Refining a nanobody against ribosomal protein uL18

The starting design is a 121-residue nanobody that lies across the strands and neighbouring loops of its target, the bacterial large ribosomal subunit protein uL18.

Target sequence: MNTKNLLNKKRISRKKRTRAKISGSSERPRLSIFRSTRFLYAQLIDDTRHKTLASATTRSLNVEEKKKKKTEQAKILGVVIAKKAVELGIKKIIIDRGSYRYHGRVKALTEGVRSEGLSI

Starting nanobody: QVQLQESGGGLVQPGGSLRLSCAASGFTDSVFDESWVRQAPGKGLEVVSDIDLEDDRTYYADSVRGRFTISRDNAKNTLYLQMNSLKPEDTAVYYCAKVVEDEDGLFHYYRGPGTQVTVSS

Structure prediction before any mutation:
Amino acid sequence: MNTKNLLNKKRISRKKRTRAKISGSSERPRLSIFRSTRFLYAQLIDDTRHKTLASATTRSLNVEEKKKKKTEQAKILGVVIAKKAVELGIKKIIIDRGSYRYHGRVKALTEGVRSEGLSI
Amino acid sequence: QVQLQESGGGLVQPGGSLRLSCAASGFTDSVFDESWVRQAPGKGLEVVSDIDLEDDRTYYADSVRGRFTISRDNAKNTLYLQMNSLKPEDTAVYYCAKVVEDEDGLFHYYRGPGTQVTVSS
């Protein structure tokens, strides 16, 4: 617990910052996002079992996909991770943007997930 | 089991230098990406620099290019960030991060608790 804040329990781990109580389950896993300088990494996490159910990265895209702009690659990644979710029988996910703002590559990834029919 | 611990932050005057360290322990999987990310007050996370361990190349955000240098000491399993010509805009909590691939081919992201860097007159 971070004790330097006001009375309400303020700063929670970066993975829970967007709204308190982001916790994934096997039925509605948490989509966790990390952005490096060149790549985007996505994981679907079941927090009740502390287990990653699926993952994907723009590092693994093919040559033609890597020629596209980074936001287009992020959208493709959203499609990829969503398809893996569907193969696992998952219909709903929780987007955990962590400390990233909703624009650029994070926004594009989210749009890709929605295009595959997952409920957010 | 796996742990990342940053150190070396502090208060420094504009134009000054600091060297951040990140000690890693408990990693048995293949590491693909080692990074420094930062979060300035009221801002989102910004990737500062990373090393791509497949090609051993280093990469930098435009905001720090030419001033910061990422490096690693393989013998000590330690990642460094040499920060020169520091500006007030560099004030942030700095985190090290690693992306690994496990035996099942799943990627995992780990980040340490961070170290504060404050650049102020």
């Amino acid at each position: 617990m971070n004790t330097k804040n006001l009375l309400n329990k303020k700063r929670i781990s970066r993975k829970k910052r967007t709204r308190a109580k982001i916790s994934g389950s096997s039925e509605r896993p948490r989509l966790s996002i990390f952005r490096s300088t060149r790549f985007l990494y996505a994981q679907l996490i079941d927090d009740t079992r502390h287990k990653t159910l699926a993952s994907a990265t723009t590092r693994s895209l093919n040559v033609e996909e890597k020629k596209k702009k980074k936001t287009e690659q992020a959208k493709i990644l959203g499609v990829v991770i969503a398809k893996k979710a569907v193969e696992l029988g998952i219909k709903k996910i929780i987007i955990d943007r962590g400390s990233y703002r909703y624009h650029g590559r994070v926004k594009a990834l989210t749009e890709g997930v929605r295009s595959e029919g997952l409920s957010i | 089991q796996v742990q990342l611990q940053e150190s070396g932050g502090g208060l420094v005057q504009p134009g000054g230098s600091l060297r951040l360290s990140c000690a890693a322990s408990g990693f048995t999987d293949s590491v693909f990406d080692e990074s420094w990310v930062r979060q300035a007050p009221g801002k989102g996370l910004e990737v500062v620099s990373d090393i791509d361990l497949e090609d051993d190349r280093t990469y930098y955000a435009d905001s720090v290019r030419g001033r910061f240098t990422i490096s690693r000491d393989n013998a000590k399993n330690t990642l460094y960030l040499q920060m020169n010509s520091l500006k007030p805009e560099d004030t942030a909590v700095y985190y090290c991060a690693k992306v690994v691939e496990d035996e099942d081919g799943l990627f995992h992201y780990y980040r340490g608790p961070g170290t504060q860097v404050t650049v102020s007159s």

All structures and binding effects here are computed, not measured. Numbering runs sequentially along each chain and follows no antibody scheme.

The binder's Asp33 in CDR1 and Asp52, Glu54 and Asp55 in CDR2 form an acidic patch facing target Arg38 and Arg59. CDR3 covers target Phe34 and Tyr41, while framework Leu45 rests against target Ser99 and Tyr100. Each step alters the baseline, meaning the best design so far, and every change is in the binder.

Introduced into this binder, p.Asp33Ser + p.Ser35Arg is a large setback for predicted binding and is dropped. In CDR1, Asp33 hydrogen-bonds to target Ser36 and Tyr41 and pairs with target Arg59, while Ser35 grazes target Phe34 and Ser36. The variant cannot be placed reliably. Removing an acid and adding a base plausibly suits this positive surface poorly, though neither change is tested alone.

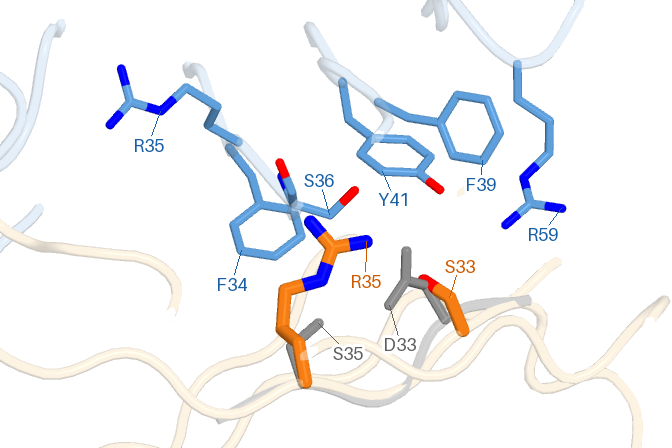
The p.Asp33Ser + p.Ser35Arg variant is laid onto the earlier pose near target Phe34, Ser36, Tyr41 and Arg59, with old side chains gray, new ones orange and target residues blue. In every panel, a dashed line is a polar contact in that particular model; the text follows the consensus of the predictions, so the two can differ.

The modelled affinity of the p.Ser30Arg + p.Phe107Ile variant comes out ahead of the baseline, and both changes carry forward. CDR1 position 30 makes no lasting target contact before or after. In CDR3, Ile107 keeps the backbone hydrogen bonds to target Gln43 and Ser55 but lacks the ring's packing against target Ser55 and Thr57. These contacts do not explain the gain.

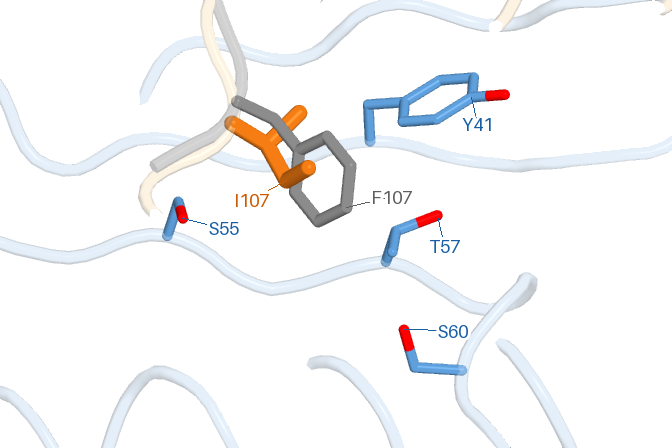
The p.Phe107Ile change is shown beside target Tyr41, Ser55 and Thr57.

Compared with the baseline, p.Phe32Asp is predicted to reduce affinity sharply and is discarded. Phe32 in CDR1 leans on target Arg59, whereas the aspartate variant has no dependable pose. An acid near arginine looks attractive, but this position may need packing surface that a short, charged side chain cannot supply.

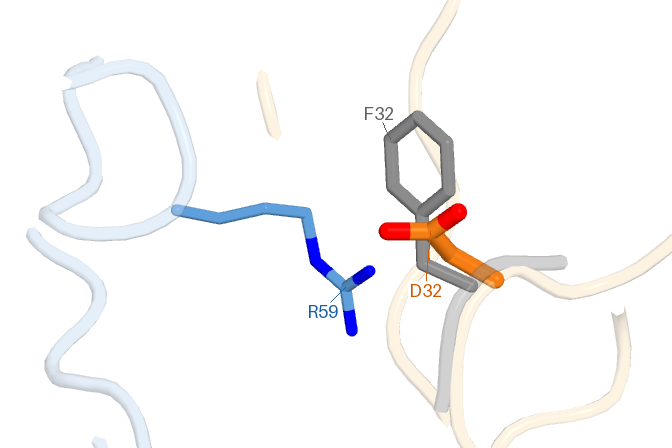
The p.Phe32Asp variant is overlaid on the earlier pose beside target Arg59.

The p.Asp52Asn change is a major setback for computed binding, so the baseline stands. Asp52 in CDR2 forms salt bridges with target Arg38 and Arg59, and with asparagine the binding arrangement becomes uncertain. Because the side chains are nearly the same size, the lost charge is the likely cause.

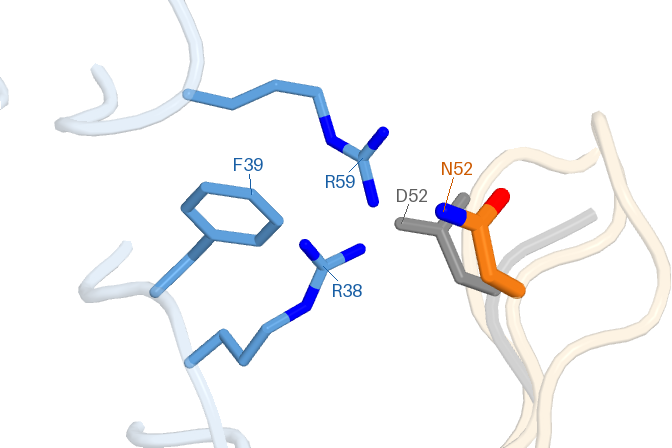
The p.Asp52Asn variant is overlaid on the earlier pose near target Arg38, Phe39 and Arg59.

The predicted affinity of the p.Ser35Tyr variant falls far behind the baseline, and serine stays. The binder's Ser35 only brushes target Phe34, and tyrosine yields no trustworthy complex. A large, rigid ring may not fit the space available.

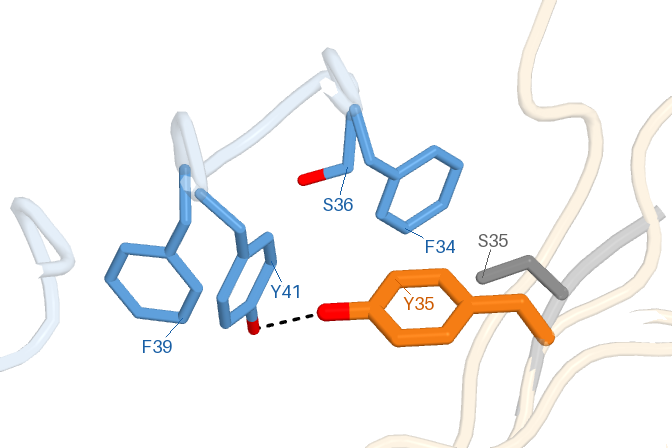
The p.Ser35Tyr change appears among target Phe34, Ser36, Phe39 and Tyr41.

Against the baseline, p.Phe32Gln is predicted to enhance affinity and is adopted. Gln32 still lies against target Arg59 and adds a backbone hydrogen bond to it. A flexible, neutral side chain may let CDR1 settle more favourably while preserving the packing.

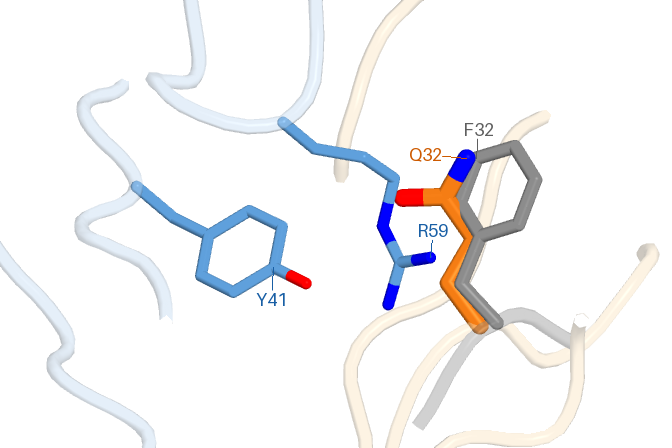
The p.Phe32Gln change is shown with target Tyr41 and Arg59.

Introduced together, p.Tyr59Pro + p.His108Pro are a large setback for predicted binding, and neither is kept. Pro59 in CDR2 still meets target Thr37 and Arg38 but loses the hydrogen bond to that arginine. Pro108 in CDR3 loses the hydrogen bond and most contact with target Thr52. Other CDR2 residues gain contacts with target Arg38, yet binder Asp52 stops pairing with it, and binder Asp33 loses its bonds to target Tyr41 and Arg59. Proline's restricted backbone may be shifting the interface.

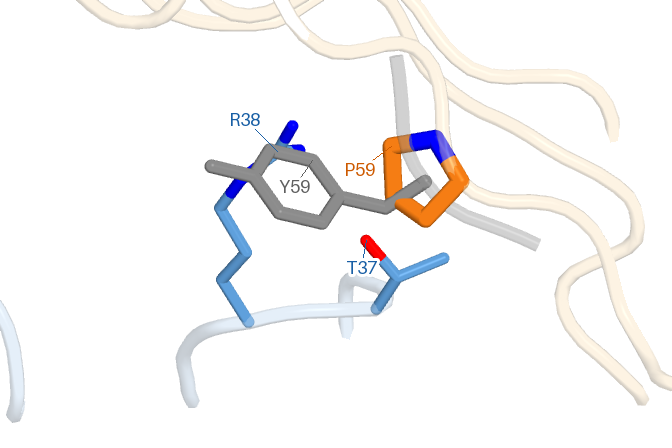
The p.Tyr59Pro change is shown against target Thr37 and Arg38.

The computed affinity of the p.Ser35Met + p.Gly105Gln variant comes out ahead, making it the new baseline. Met35 packs against target Ser36, where serine only skims target Phe34, and CDR3 position 105 stays in marginal contact with target Ser55. Methionine may fill spare room, although its effect is not isolated. The gain comes despite lost contacts elsewhere, including the backbone bond from binder Gln32 to target Arg59.

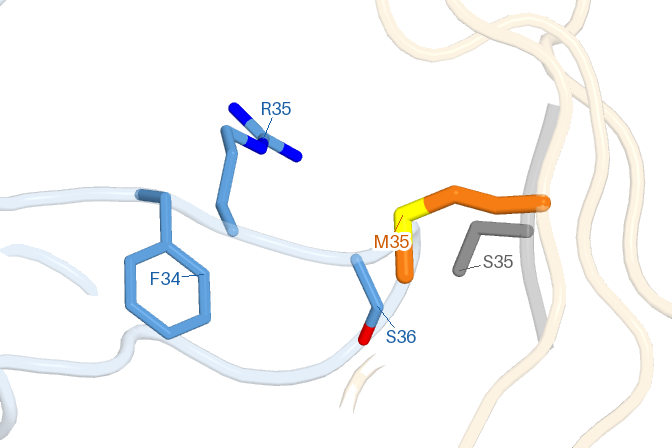
The p.Ser35Met change appears beside target Phe34, Arg35 and Ser36.

Relative to the baseline, p.Asp52Glu is predicted to reduce affinity and is set aside. Glu52 retains the salt bridges to target Arg38 and Arg59, but binder Asp55 loses its own to target Arg38. The longer acid seems to disturb the shared network, suggesting that geometry matters alongside charge.

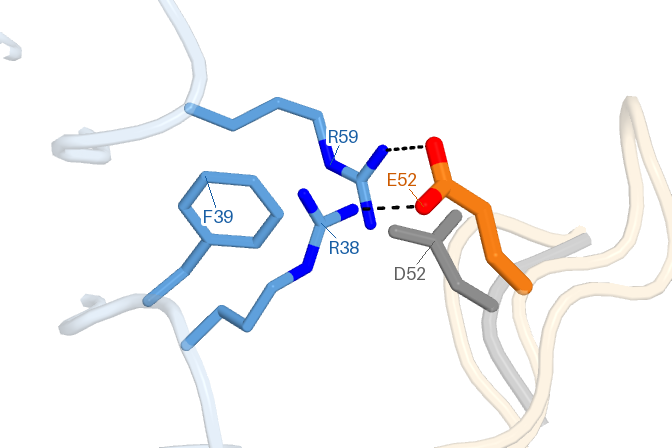
The p.Asp52Glu change is shown with target Arg38, Phe39 and Arg59.

In this binder, p.Gln32Leu is an improvement for modelled binding and joins the baseline. Leu32 keeps the packing against target Arg59, and the backbone hydrogen bond returns. Leucine plausibly suits the hydrocarbon stem of the arginine, leaving the charged tip to nearby acids.

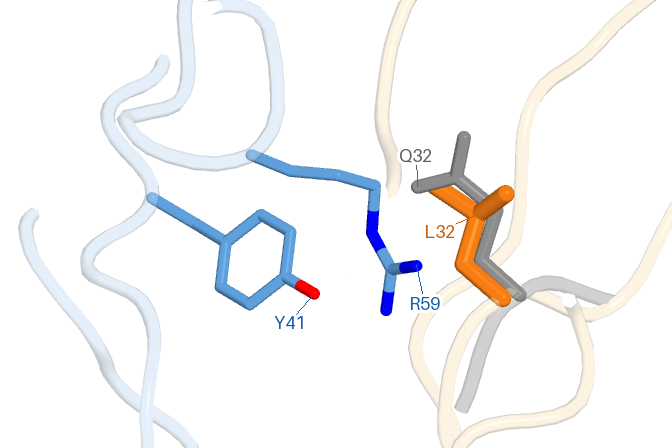
The p.Gln32Leu change appears next to target Tyr41 and Arg59.

The expected affinity of the p.Val99Leu + p.Ile107Thr variant comes out far behind, leaving the baseline in place. In CDR3, Val99 touches target Phe34 and Tyr41, but Leu99 reaches only the tyrosine. Ile107 by now packs against target Tyr41, Ser55 and Thr57, whereas Thr107 keeps just the backbone bonds. Binder Leu32 also leaves target Arg59. Together, the changes appear to loosen the nonpolar fit over the strands.

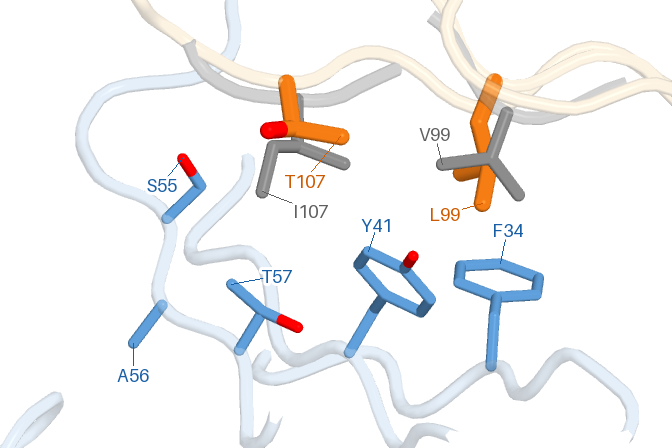
The p.Val99Leu + p.Ile107Thr changes are shown with target Phe34, Tyr41, Ser55 and Thr57.

Compared with the baseline, p.Asp50Leu + p.Asp52Glu is predicted to weaken binding greatly and is rejected. Asp50 in CDR2 hydrogen-bonds to the backbone and side chain of target Thr37, which a leucine side chain cannot do, and no convincing pose emerges. Since p.Asp52Glu alone is milder on the previous baseline, the leucine probably adds to the harm.

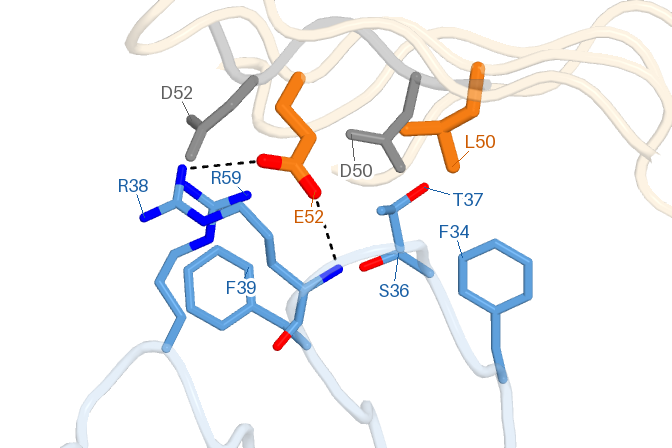
The p.Asp50Leu + p.Asp52Glu changes appear near target Thr37, Arg38 and Arg59.

The pair p.Met35Trp + p.Tyr109Leu is a severe setback for predicted binding and is not retained. Trp35 keeps contact with target Ser36 and exchanges target Arg35 for Phe34 and Tyr41. Leu109 in CDR3 still meets target Phe34 but gives up tyrosine's packing and hydrogen bond with target Tyr100. Framework Leu45 also detaches from target Ser99 and Tyr100, so the loss of that edge may outweigh the new contacts.

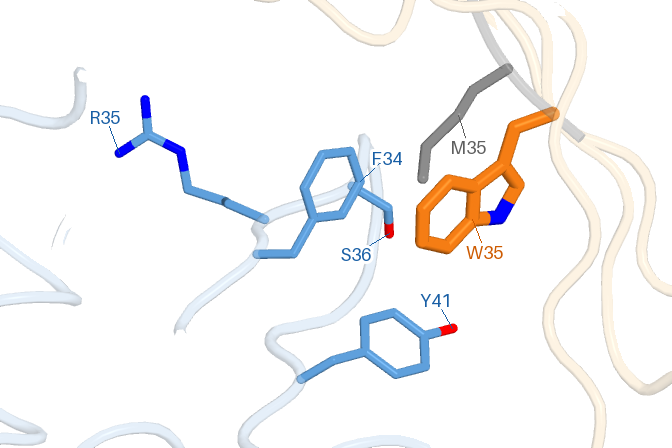
The p.Met35Trp change is shown among target Phe34, Arg35, Ser36 and Tyr41.

The modelled affinity of the p.Val99Ile + p.Ile107Val variant comes out about even, and the baseline is unchanged. Like valine, Ile99 covers target Phe34 and Tyr41. Val107 keeps its backbone bonds and its contact with target Tyr41, trading packing against target Ser55 and Thr57 for Phe34. The swap may be tolerated because both side chains remain nonpolar and branched next to the backbone.

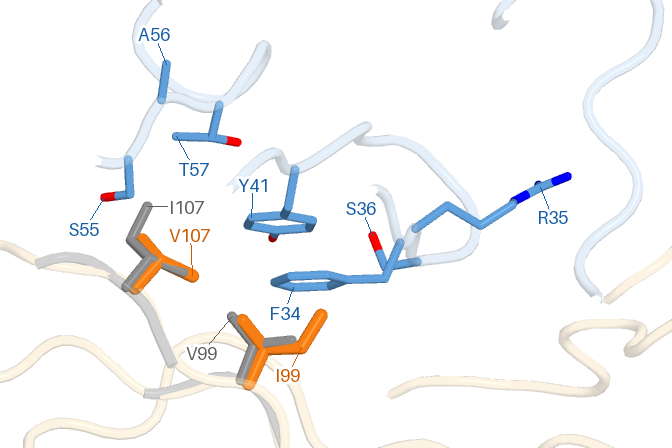
The p.Val99Ile + p.Ile107Val changes appear with target Phe34, Tyr41, Ser55 and Thr57.

Set against the baseline, p.Asp52Gln + p.Ile107Tyr is predicted to lower affinity and is dropped. Gln52 replaces the salt bridges with hydrogen bonds to target Thr37 and Arg38 and contact with target Phe39. Tyr107 adds packing against target Ala56 and a hydrogen bond to target Ser60, while binder Asp33 loses its salt bridge to target Arg59. The added neutral contacts apparently fail to repay the lost charge pairing.

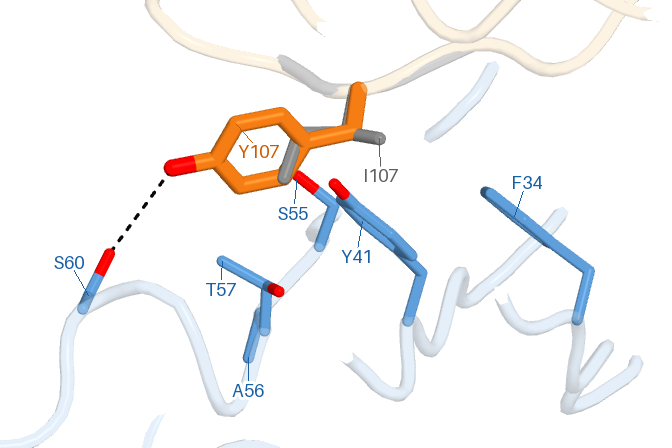
The p.Ile107Tyr change is shown beside target Tyr41, Ala56, Thr57 and Ser60.

Introduced into the baseline, p.Leu32Trp + p.Val99Trp is a large setback for computed binding and is discarded. Trp32 extends to target Thr57 but loses the backbone bond to target Arg59, and Trp99 additionally reaches target Gln43. Although new contacts form elsewhere, framework Leu45 releases target Ser99. The bulky rings may push the binder out of its seat.

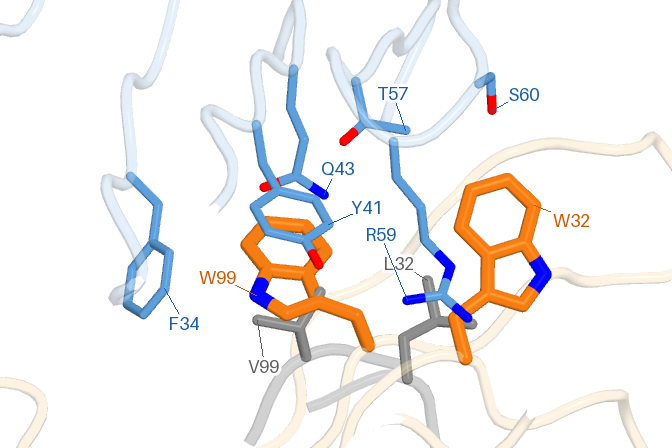
The p.Leu32Trp + p.Val99Trp changes appear with target Phe34, Tyr41, Gln43, Thr57 and Arg59.

The best design overall carries p.Ser30Arg + p.Phe32Leu + p.Ser35Met + p.Gly105Gln + p.Phe107Ile. It has a confidently modelled interface and is predicted to bind far better than the starting nanobody.

Final nanobody: QVQLQESGGGLVQPGGSLRLSCAASGFTDRVLDEMWVRQAPGKGLEVVSDIDLEDDRTYYADSVRGRFTISRDNAKNTLYLQMNSLKPEDTAVYYCAKVVEDEDQLIHYYRGPGTQVTVSS

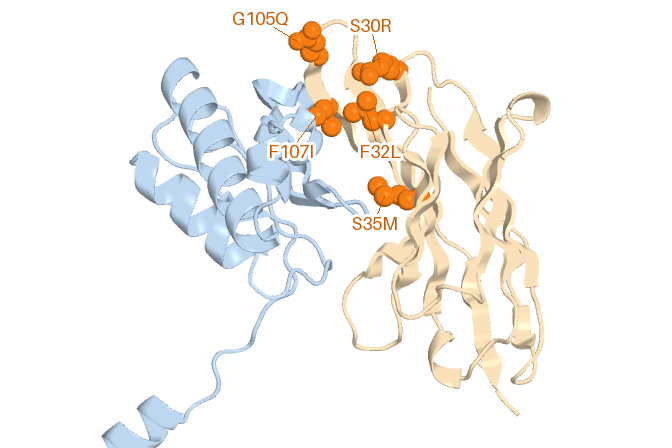
The whole final complex is shown with the target pale blue, the binder pale orange and side chains that differ from the start as orange spheres.

For this target, the predictions favour acids at binder positions 33, 52, 54 and 55 facing target Arg38 and Arg59, with aspartate specifically at 52. They favour keeping binder Asp50 and Tyr59 to hydrogen-bond with target Thr37 and Arg38. Around this polar core, they prefer moderately sized nonpolar side chains on the binder: leucine at 32, methionine at 35, and valine or isoleucine at 99 and 107, though only the leucine's benefit is isolated. The backbone of binder residue 107 holds target Gln43 and Ser55, while binder Leu45 and Tyr109 secure the loop around target Tyr100.

The predictions disfavour neutralising the acidic patch or placing aspartate at binder position 32. Designs also fare poorly with large rings at binder 35 or 99, prolines at 59 and 108, or leucine at 99 together with threonine at 107, mostly on evidence from paired changes. Extra local contact is not expected to help when it costs the salt bridges or the framework's hold on the target.